The starting design was a 63-residue minibinder aimed at a bacterial acylphosphatase, and it could not be placed on that target with any confidence. All structures and outcomes described here came from computation, and none was measured in an experiment.

Target sequence: MKGPDMKAIRCQIRGHVQGVGFRYSARERAADLGLTGWVRNISGGRVEVFAQGESGMVDVFVTWLHDGPTAARVDHVDEVPANVDQRFAAFEIRV

Starting binder sequence: MSAERLEVALDALRGAHGVLEPDPERPGEIRFRAKNGRVFDQSVLEELASKVLARRARLRREQ

The predicted pose of the binder on its target:
Amino acid sequence: MKGPDMKAIRCQIRGHVQGVGFRYSARERAADLGLTGWVRNISGGRVEVFAQGESGMVDVFVTWLHDGPTAARVDHVDEVPANVDQRFAAFEIRV
Amino acid sequence: MSAERLEVALDALRGAHGVLEPDPERPGEIRFRAKNGRVFDQSVLEELASKVLARRARLRREQ
């Protein structure tokens, strides 16, 4: 049953997280988990993510964000609840 | 939960540090406790394995 267990989250990820394949890896992971949303590089060398989907799968994805791809060093993940945005039909790398 | 399905679930959690342990609330079951404090019981691990396997099968059919 979809819908009742949906949630959305916005995260900012700090550390050595740009230039290490983070956005590509996040897209692959989110797609495997059936999540929609986006990932982008932002100022200060950080990565920002919006992810939505089944609550358990969002939790799995956020857990992975604390580690990232092998080349990354994640120092901190700021997690903020967000509203589901049905306009996103996929998980995309955003400019 | 089969060893194969558990491996699929753990691979999807790859990069996340944590431990597999017996579930104190569900005798005979396991859970994954991540270093960030999140706990994923066996039902969530089974669902994760199922979603990953279904997506892999769908992608193979589309090639």

## Design 1: position 16

The first substitution was alanine 16 to isoleucine, in a binder loop with no reliable contacts to describe. It was flagged for a large predicted gain in affinity and became the baseline. Ile16 packed against the target's Thr63 and Trp64, suggesting that the larger hydrophobic side chain gave the loop an anchor.

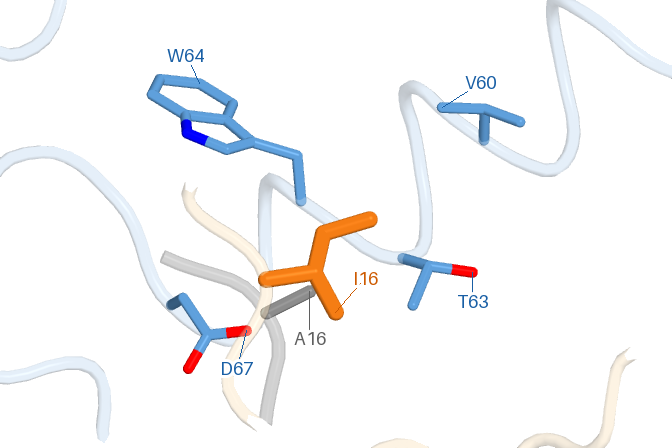
Alanine 16 to isoleucine, with the old side chain in gray, the new one in orange, and target Val60, Thr63, Trp64 and Asp67 in blue. The close-ups each come from a single predicted structure, whose polar contacts are dashed; the description keeps to bonds found in a majority of the models.

## Design 2: positions 15, 17 and 40

This design combined glycine 15 to arginine, histidine 17 to lysine and phenylalanine 40 to glutamine. In the loop, Gly15 had grazed target Arg29, Trp64 and Asp67, and His17 had hydrogen-bonded to Asp67. Phe40, on the third strand, had rested on target Val60 and Thr63.

With these introduced, modelled binding was much looser, and the baseline stayed. Arg15 sat near the like charge of target Arg29, Lys17 kept only the backbone bond to Asp67, and Gln40 hydrogen-bonded to Thr63. Binder Arg14 also lost its salt bridge to target Asp32. Charge repulsion may have contributed, but no substitution was tested alone.

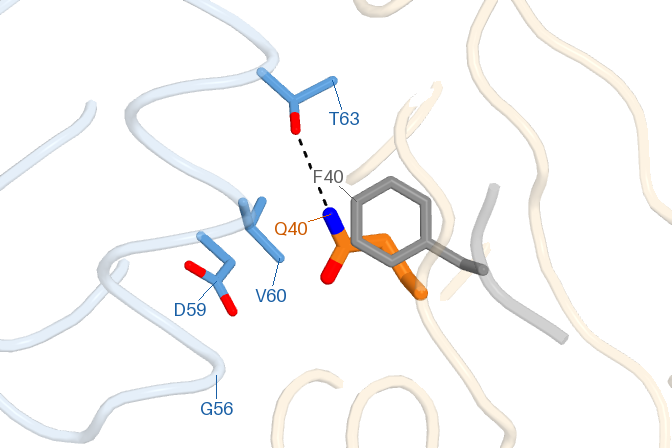
Phenylalanine 40 to glutamine, with target Gly56, Asp59, Val60 and Thr63.

## Design 3: positions 12, 38 and 55

Next came alanine 12 to glutamine, arginine 38 to asparagine and arginine 55 to glutamine. Ala12 had brushed target Arg29, Leu33 and Val60. Arg38 had formed salt bridges with target Asp59 and Glu79, and Arg55 had hydrogen-bonded to the backbone of target Ala31.

The outcome was a predicted loss of binding, so none was kept. Gln12 and Gln55 made only glancing contacts, while Asn38 held a hydrogen bond to target Thr63. Removing positive charge from beside an acidic surface was a plausible cause.

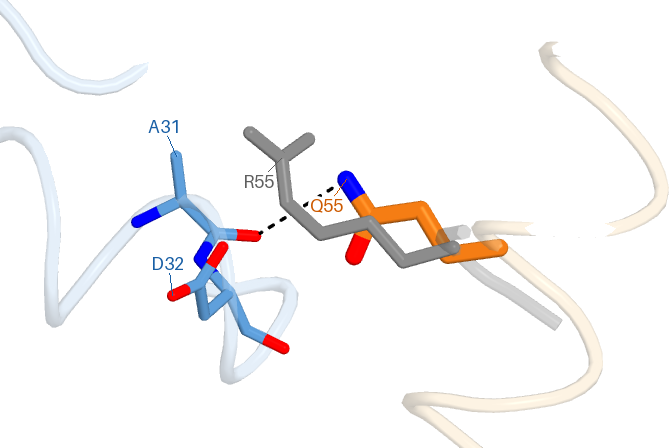
Arginine 55 to glutamine near target Ala31 and Asp32, with the old binder overlaid on the new pose.

## Design 4: positions 14, 36 and 51

The substitutions were arginine 14 to lysine, asparagine 36 to arginine and lysine 51 to valine. Arg14 had paired with target Asp32, Asn36 had skimmed target Thr63 and His66, and Lys51 had lain against target Met57.

The set registered as a probable no-op for predicted affinity and was not carried forward. Arg36 bonded to the target backbone at His66 and Val74, and Val51 touched target Leu33 and Met57. These gains may have been offset by losing the Asp32 salt bridge and the packing of binder Leu13 and Leu48 on target Val60.

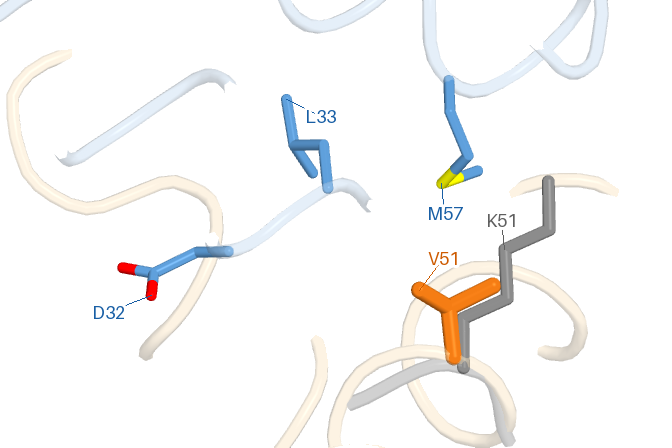
Lysine 51 to valine near target Asp32, Leu33 and Met57, with the old binder overlaid on the new pose.

## Design 5: position 48

Leucine 48 to phenylalanine enlarged a residue in the binder's second helix that had sat against target Met57 and Val60. Introducing it loosened computed binding, and leucine stayed. Phe48 kept both contacts and also reached target Gly56, so the contacts did not explain the loss.

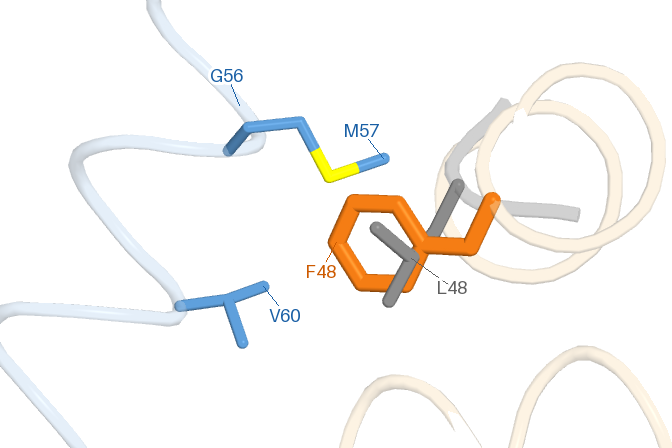
Leucine 48 to phenylalanine, with target Gly56, Met57 and Val60.

## Design 6: position 16

Isoleucine 16 to histidine replaced the side chain lying on target Thr63 and Trp64. The outcome was a large loss of predicted binding, and Ile16 was retained. His16 found no stable contact, and binder Arg14 and His17 lost their backbone hydrogen bonds to the target. The polar ring probably could not supply the hydrophobic packing that held the whole loop in place.

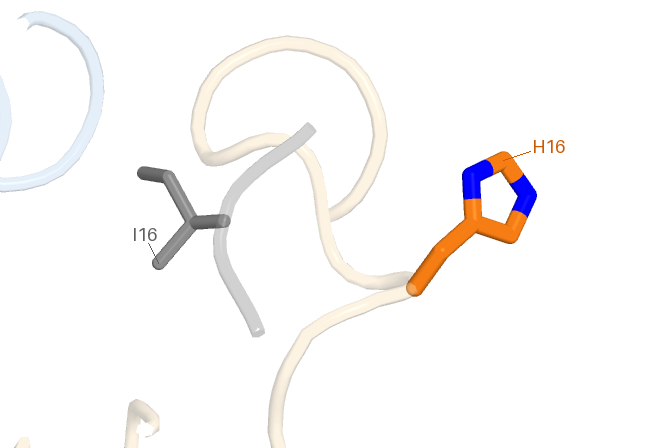
Isoleucine 16 to histidine, with the old binder overlaid on the new pose and no target residue near enough to draw.

## Design 7: position 38

Arginine 38 to tyrosine altered the strand residue that had bridged to target Asp59 and Glu79 and hydrogen-bonded to Thr63. It was flagged for a predicted affinity loss and set aside. Tyr38 only grazed Asp59 and Thr63, and a neutral ring was presumably a poor replacement for a positive charge beside these carboxylates.

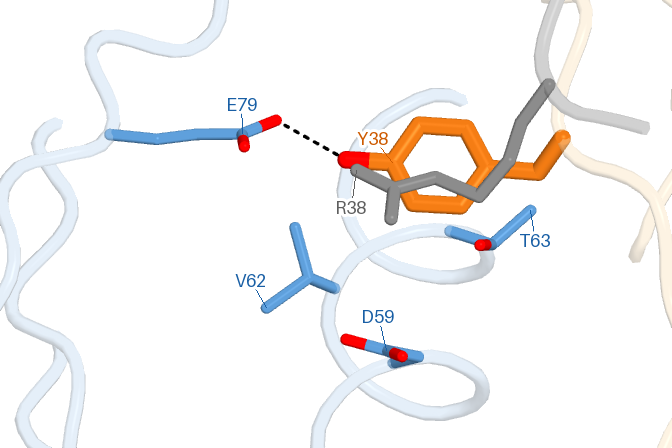
Arginine 38 to tyrosine, with target Asp59, Val62, Thr63 and Glu79.

## Design 8: position 13

Leucine 13 to glutamate changed a residue in the binder's first helix that had packed against target Val60. Once it was introduced, expected binding was far looser, and the baseline stood. The binder no longer had a dependable placement. The likely reason was the cost of burying a charge against a nonpolar surface.

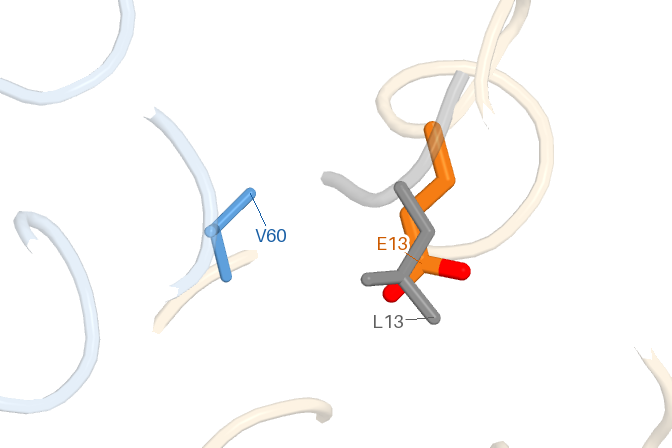
Leucine 13 to glutamate, with target Val60.

## Design 9: position 51

Lysine 51 to tryptophan was made in the second helix, where the lysine had touched target Met57. The outcome was a predicted gain in binding, and this design became the baseline. Trp51 spread across target Leu33, Gly34 and Met57. Its broad ring probably covered this hydrophobic patch more fully than lysine or the small valine of design 4.

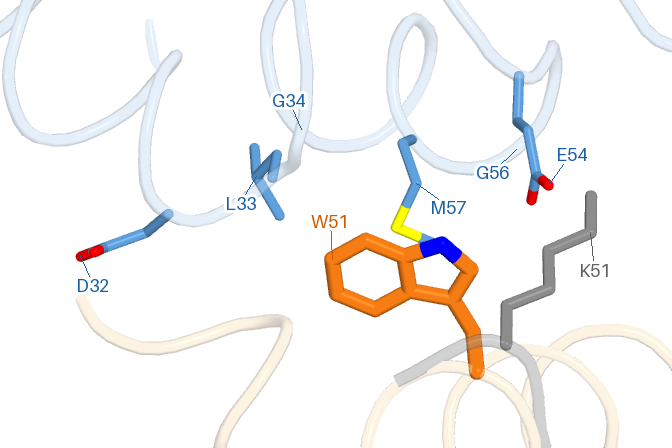
Lysine 51 to tryptophan, with target residues including Leu33, Gly34 and Met57.

## Design 10: position 55

Arginine 55 to glycine removed a side chain that had hydrogen-bonded to the target backbone at Ala31 and Asp32. The prediction flagged a loss of affinity, so arginine stayed. Gly55 had no lasting contact with the target. The missing bonds probably mattered, and glycine may also have weakened the binder's second helix.

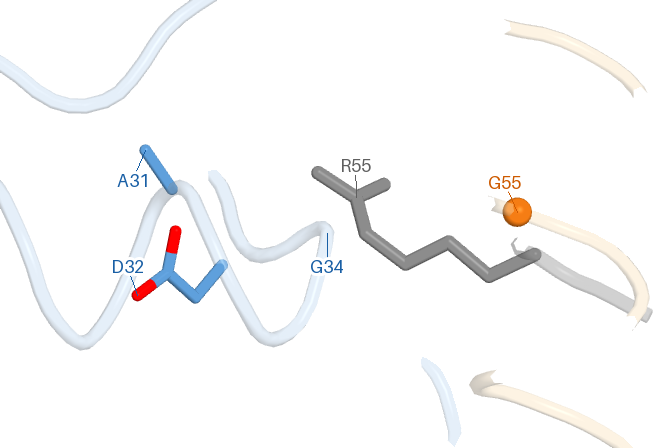
Arginine 55 to glycine, with target Ala31, Asp32 and Gly34.

## Design 11: position 36

Asparagine 36 to phenylalanine changed a loop residue that had both packed against and hydrogen-bonded to target His66. With it in place, modelled binding held steady, and the baseline was unchanged. Phe36 still leaned on His66 without the hydrogen bond, suggesting that this position tolerated quite different side chains.

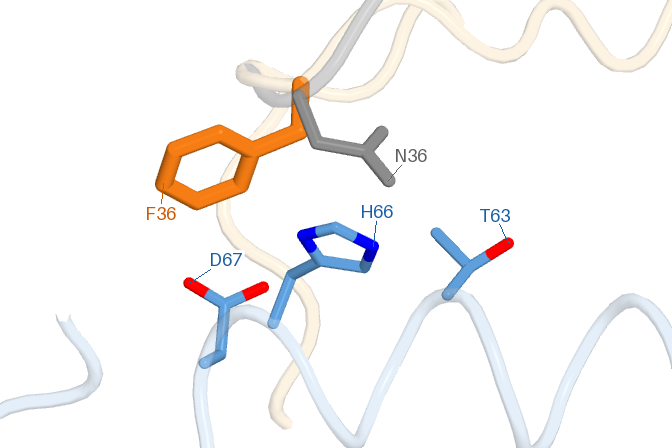
Asparagine 36 to phenylalanine, with target Thr63, His66 and Asp67.

## Design 12: tryptophan at 14

The substitution was arginine 14 to tryptophan. Arg14 had formed a salt bridge with target Asp32 and, despite their like charges, a backbone hydrogen bond with target Arg29. The outcome was a large predicted loss of binding, and the design was dropped. Trp14 kept only the backbone bond, so the lost charge, the added bulk or both were probably responsible.

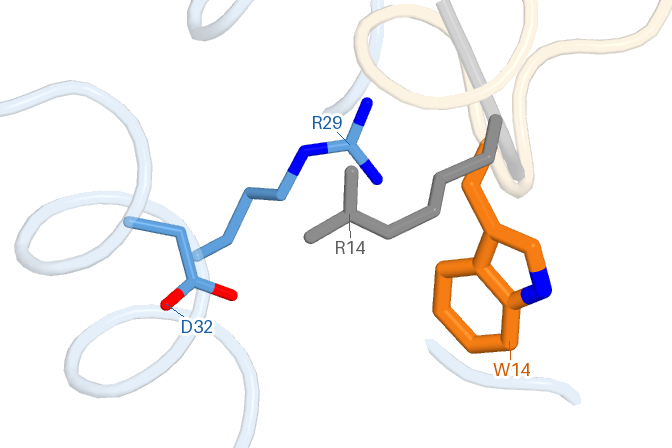
Arginine 14 to tryptophan, with target Arg29 and Asp32.

## Design 13: aspartate at 14

Arginine 14 to aspartate reversed the charge that had paired with target Asp32. It was flagged for a steep fall in computed affinity and was not kept. Asp14 retained the backbone bond to target Arg29 but formed no salt bridge with it. A negative charge near Asp32 was probably unfavorable, and bulk alone could not explain both this result and the last.

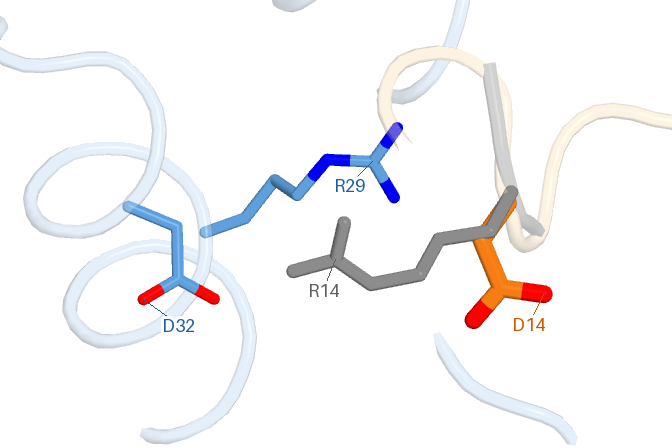
Arginine 14 to aspartate, with target Arg29 and Asp32.

## Design 14: lysine at 14

Arginine 14 to lysine, now made alone, put a different positive group in place of target Asp32's partner. Introducing it left predicted binding about the same, and arginine stayed. Lys14 kept the backbone bond to target Arg29 but lacked the salt bridge. Taken with tryptophan and aspartate, this suggested that a long, positive side chain mattered more than that particular bridge.

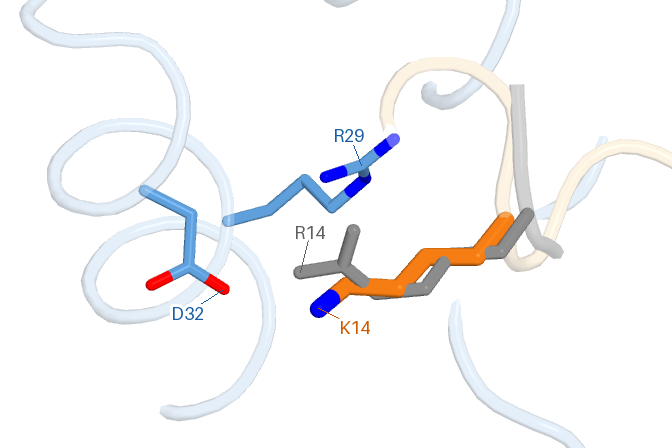
Arginine 14 to lysine, with target Arg29 and Asp32.

## Design 15: position 48

Leucine 48 to phenylalanine was tried on the current baseline, where Leu48 still touched target Met57 and Val60. The outcome was a gain in predicted binding, and the design became the baseline.

Phe48 contacted target Gly56, Met57 and Val60 just as in design 5, while binder Phe40 lost its contact with Val60. The two designs differed only by Trp51, about a helical turn away. The neighboring rings may have fitted together around target Met57, although the contacts did not establish this.

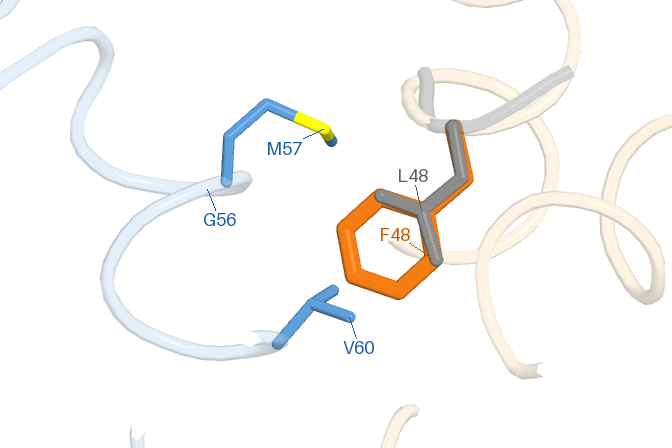
Leucine 48 to phenylalanine, beside target Gly56, Met57 and Val60.

## Design 16: position 12

Alanine 12 to glutamine lengthened a residue that had made a backbone hydrogen bond with target Arg29. The prediction flagged lower affinity, and alanine was retained. Gln12 kept that bond and added nothing. Elsewhere, binder Asn36 lost its hydrogen bond to target His66, while binder Phe40 and Trp51 gained packing. These mixed shifts gave no clear explanation.

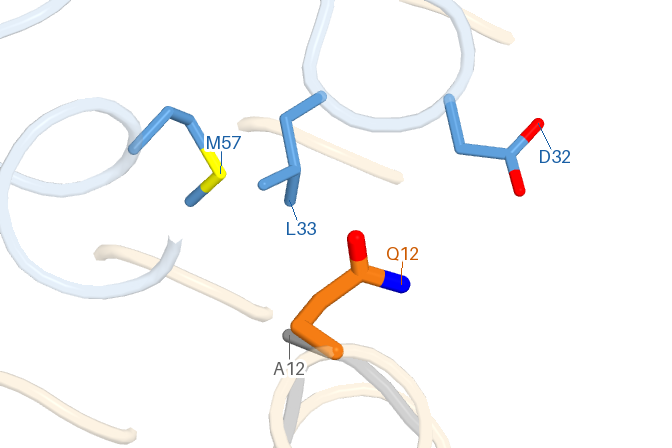
Alanine 12 to glutamine, with target Asp32, Leu33 and Met57.

## Design 17: positions 8, 35 and 36

This design combined valine 8 to alanine, lysine 35 to arginine and asparagine 36 to serine. Val8 and Lys35 had made no consistent target contact, while Asn36 had hydrogen-bonded to target His66.

Together they tightened modelled binding, and all three entered the baseline. Arg35 formed a salt bridge with target Asp67, Ser36 rested against His66, and Ala8 stayed off the interface. The new bridge was a candidate explanation, but the gain could not be assigned to any single substitution.

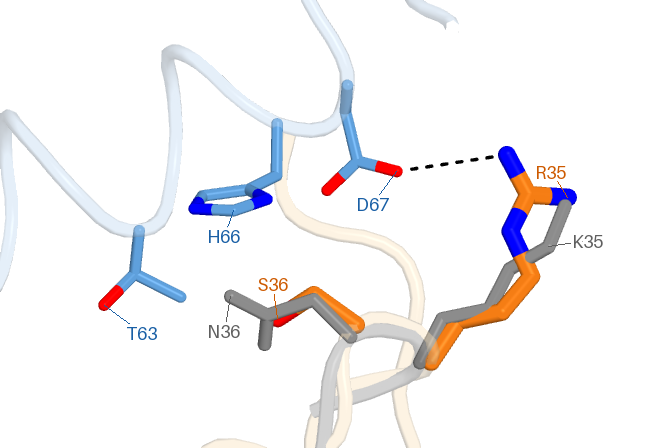
Asparagine 36 to serine and lysine 35 to arginine, with target Thr63, His66 and Asp67.

## Design 18: position 35

Arginine 35 to leucine removed the charge paired with target Asp67. The outcome was no real change in predicted binding, and Arg35 stayed. Leu35 made no persistent contact, and binder Arg38 stopped packing against target Thr63. The Asp67 salt bridge therefore looked dispensable, leaving the previous gain unexplained.

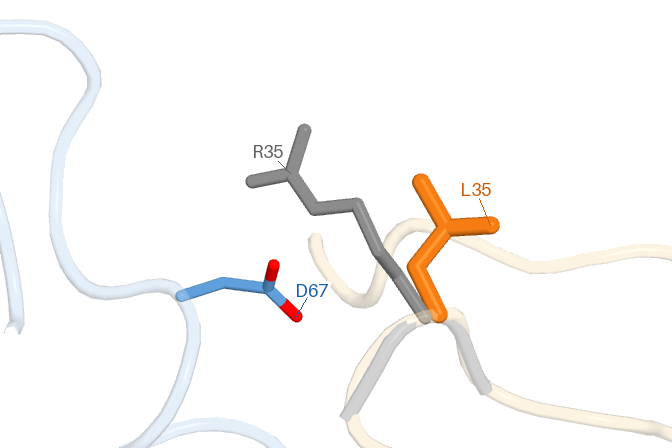
Arginine 35 to leucine, with target Asp67.

## The resulting binder

Design 17 was the best overall, with a confidently modelled interface and far better predicted binding than the start. It carried Ala8, Ile16, Arg35, Ser36, Phe48 and Trp51.

Final binder sequence: MSAERLEAALDALRGIHGVLEPDPERPGEIRFRARSGRVFDQSVLEEFASWVLARRARLRREQ

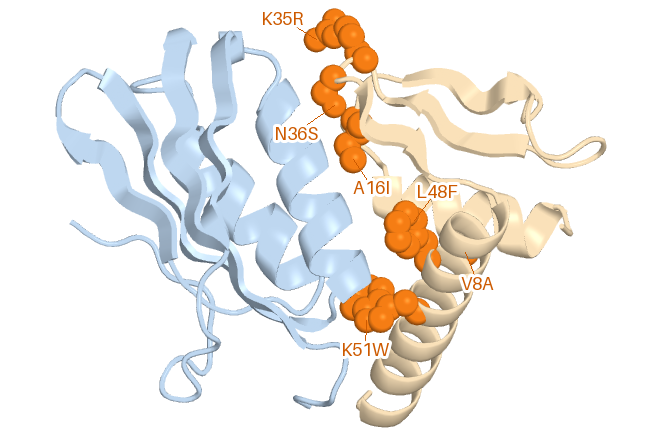
The whole final complex, with the target in pale blue, the binder in pale orange and the side chains that differ from the start as orange spheres.

## What this target wanted

The predictions favored hydrophobic side chains against the target's helices. Binder Ile16 lay on target Thr63 and Trp64, Leu13 on target Val60, and Trp51 on target Leu33 and Met57. Phenylalanine was favored at binder position 48 with Trp51 present, but not with Lys51. Binder Phe40 also packed at the interface, though it was never varied alone.

Around this core, the predictions favored long, positive binder residues: arginine or lysine at 14 near target Asp32, arginine at 55 reaching the target backbone, and arginine at 38, although its salt bridges were absent from the final model. Binder positions 35 and 36 were tolerant.

The changes most strongly disfavored on their own were polar or charged replacements at binder positions 13 and 16, and an acidic or bulky aromatic residue at 14. The predictions also argued against glutamine at 12, tyrosine at 38 and glycine at 55.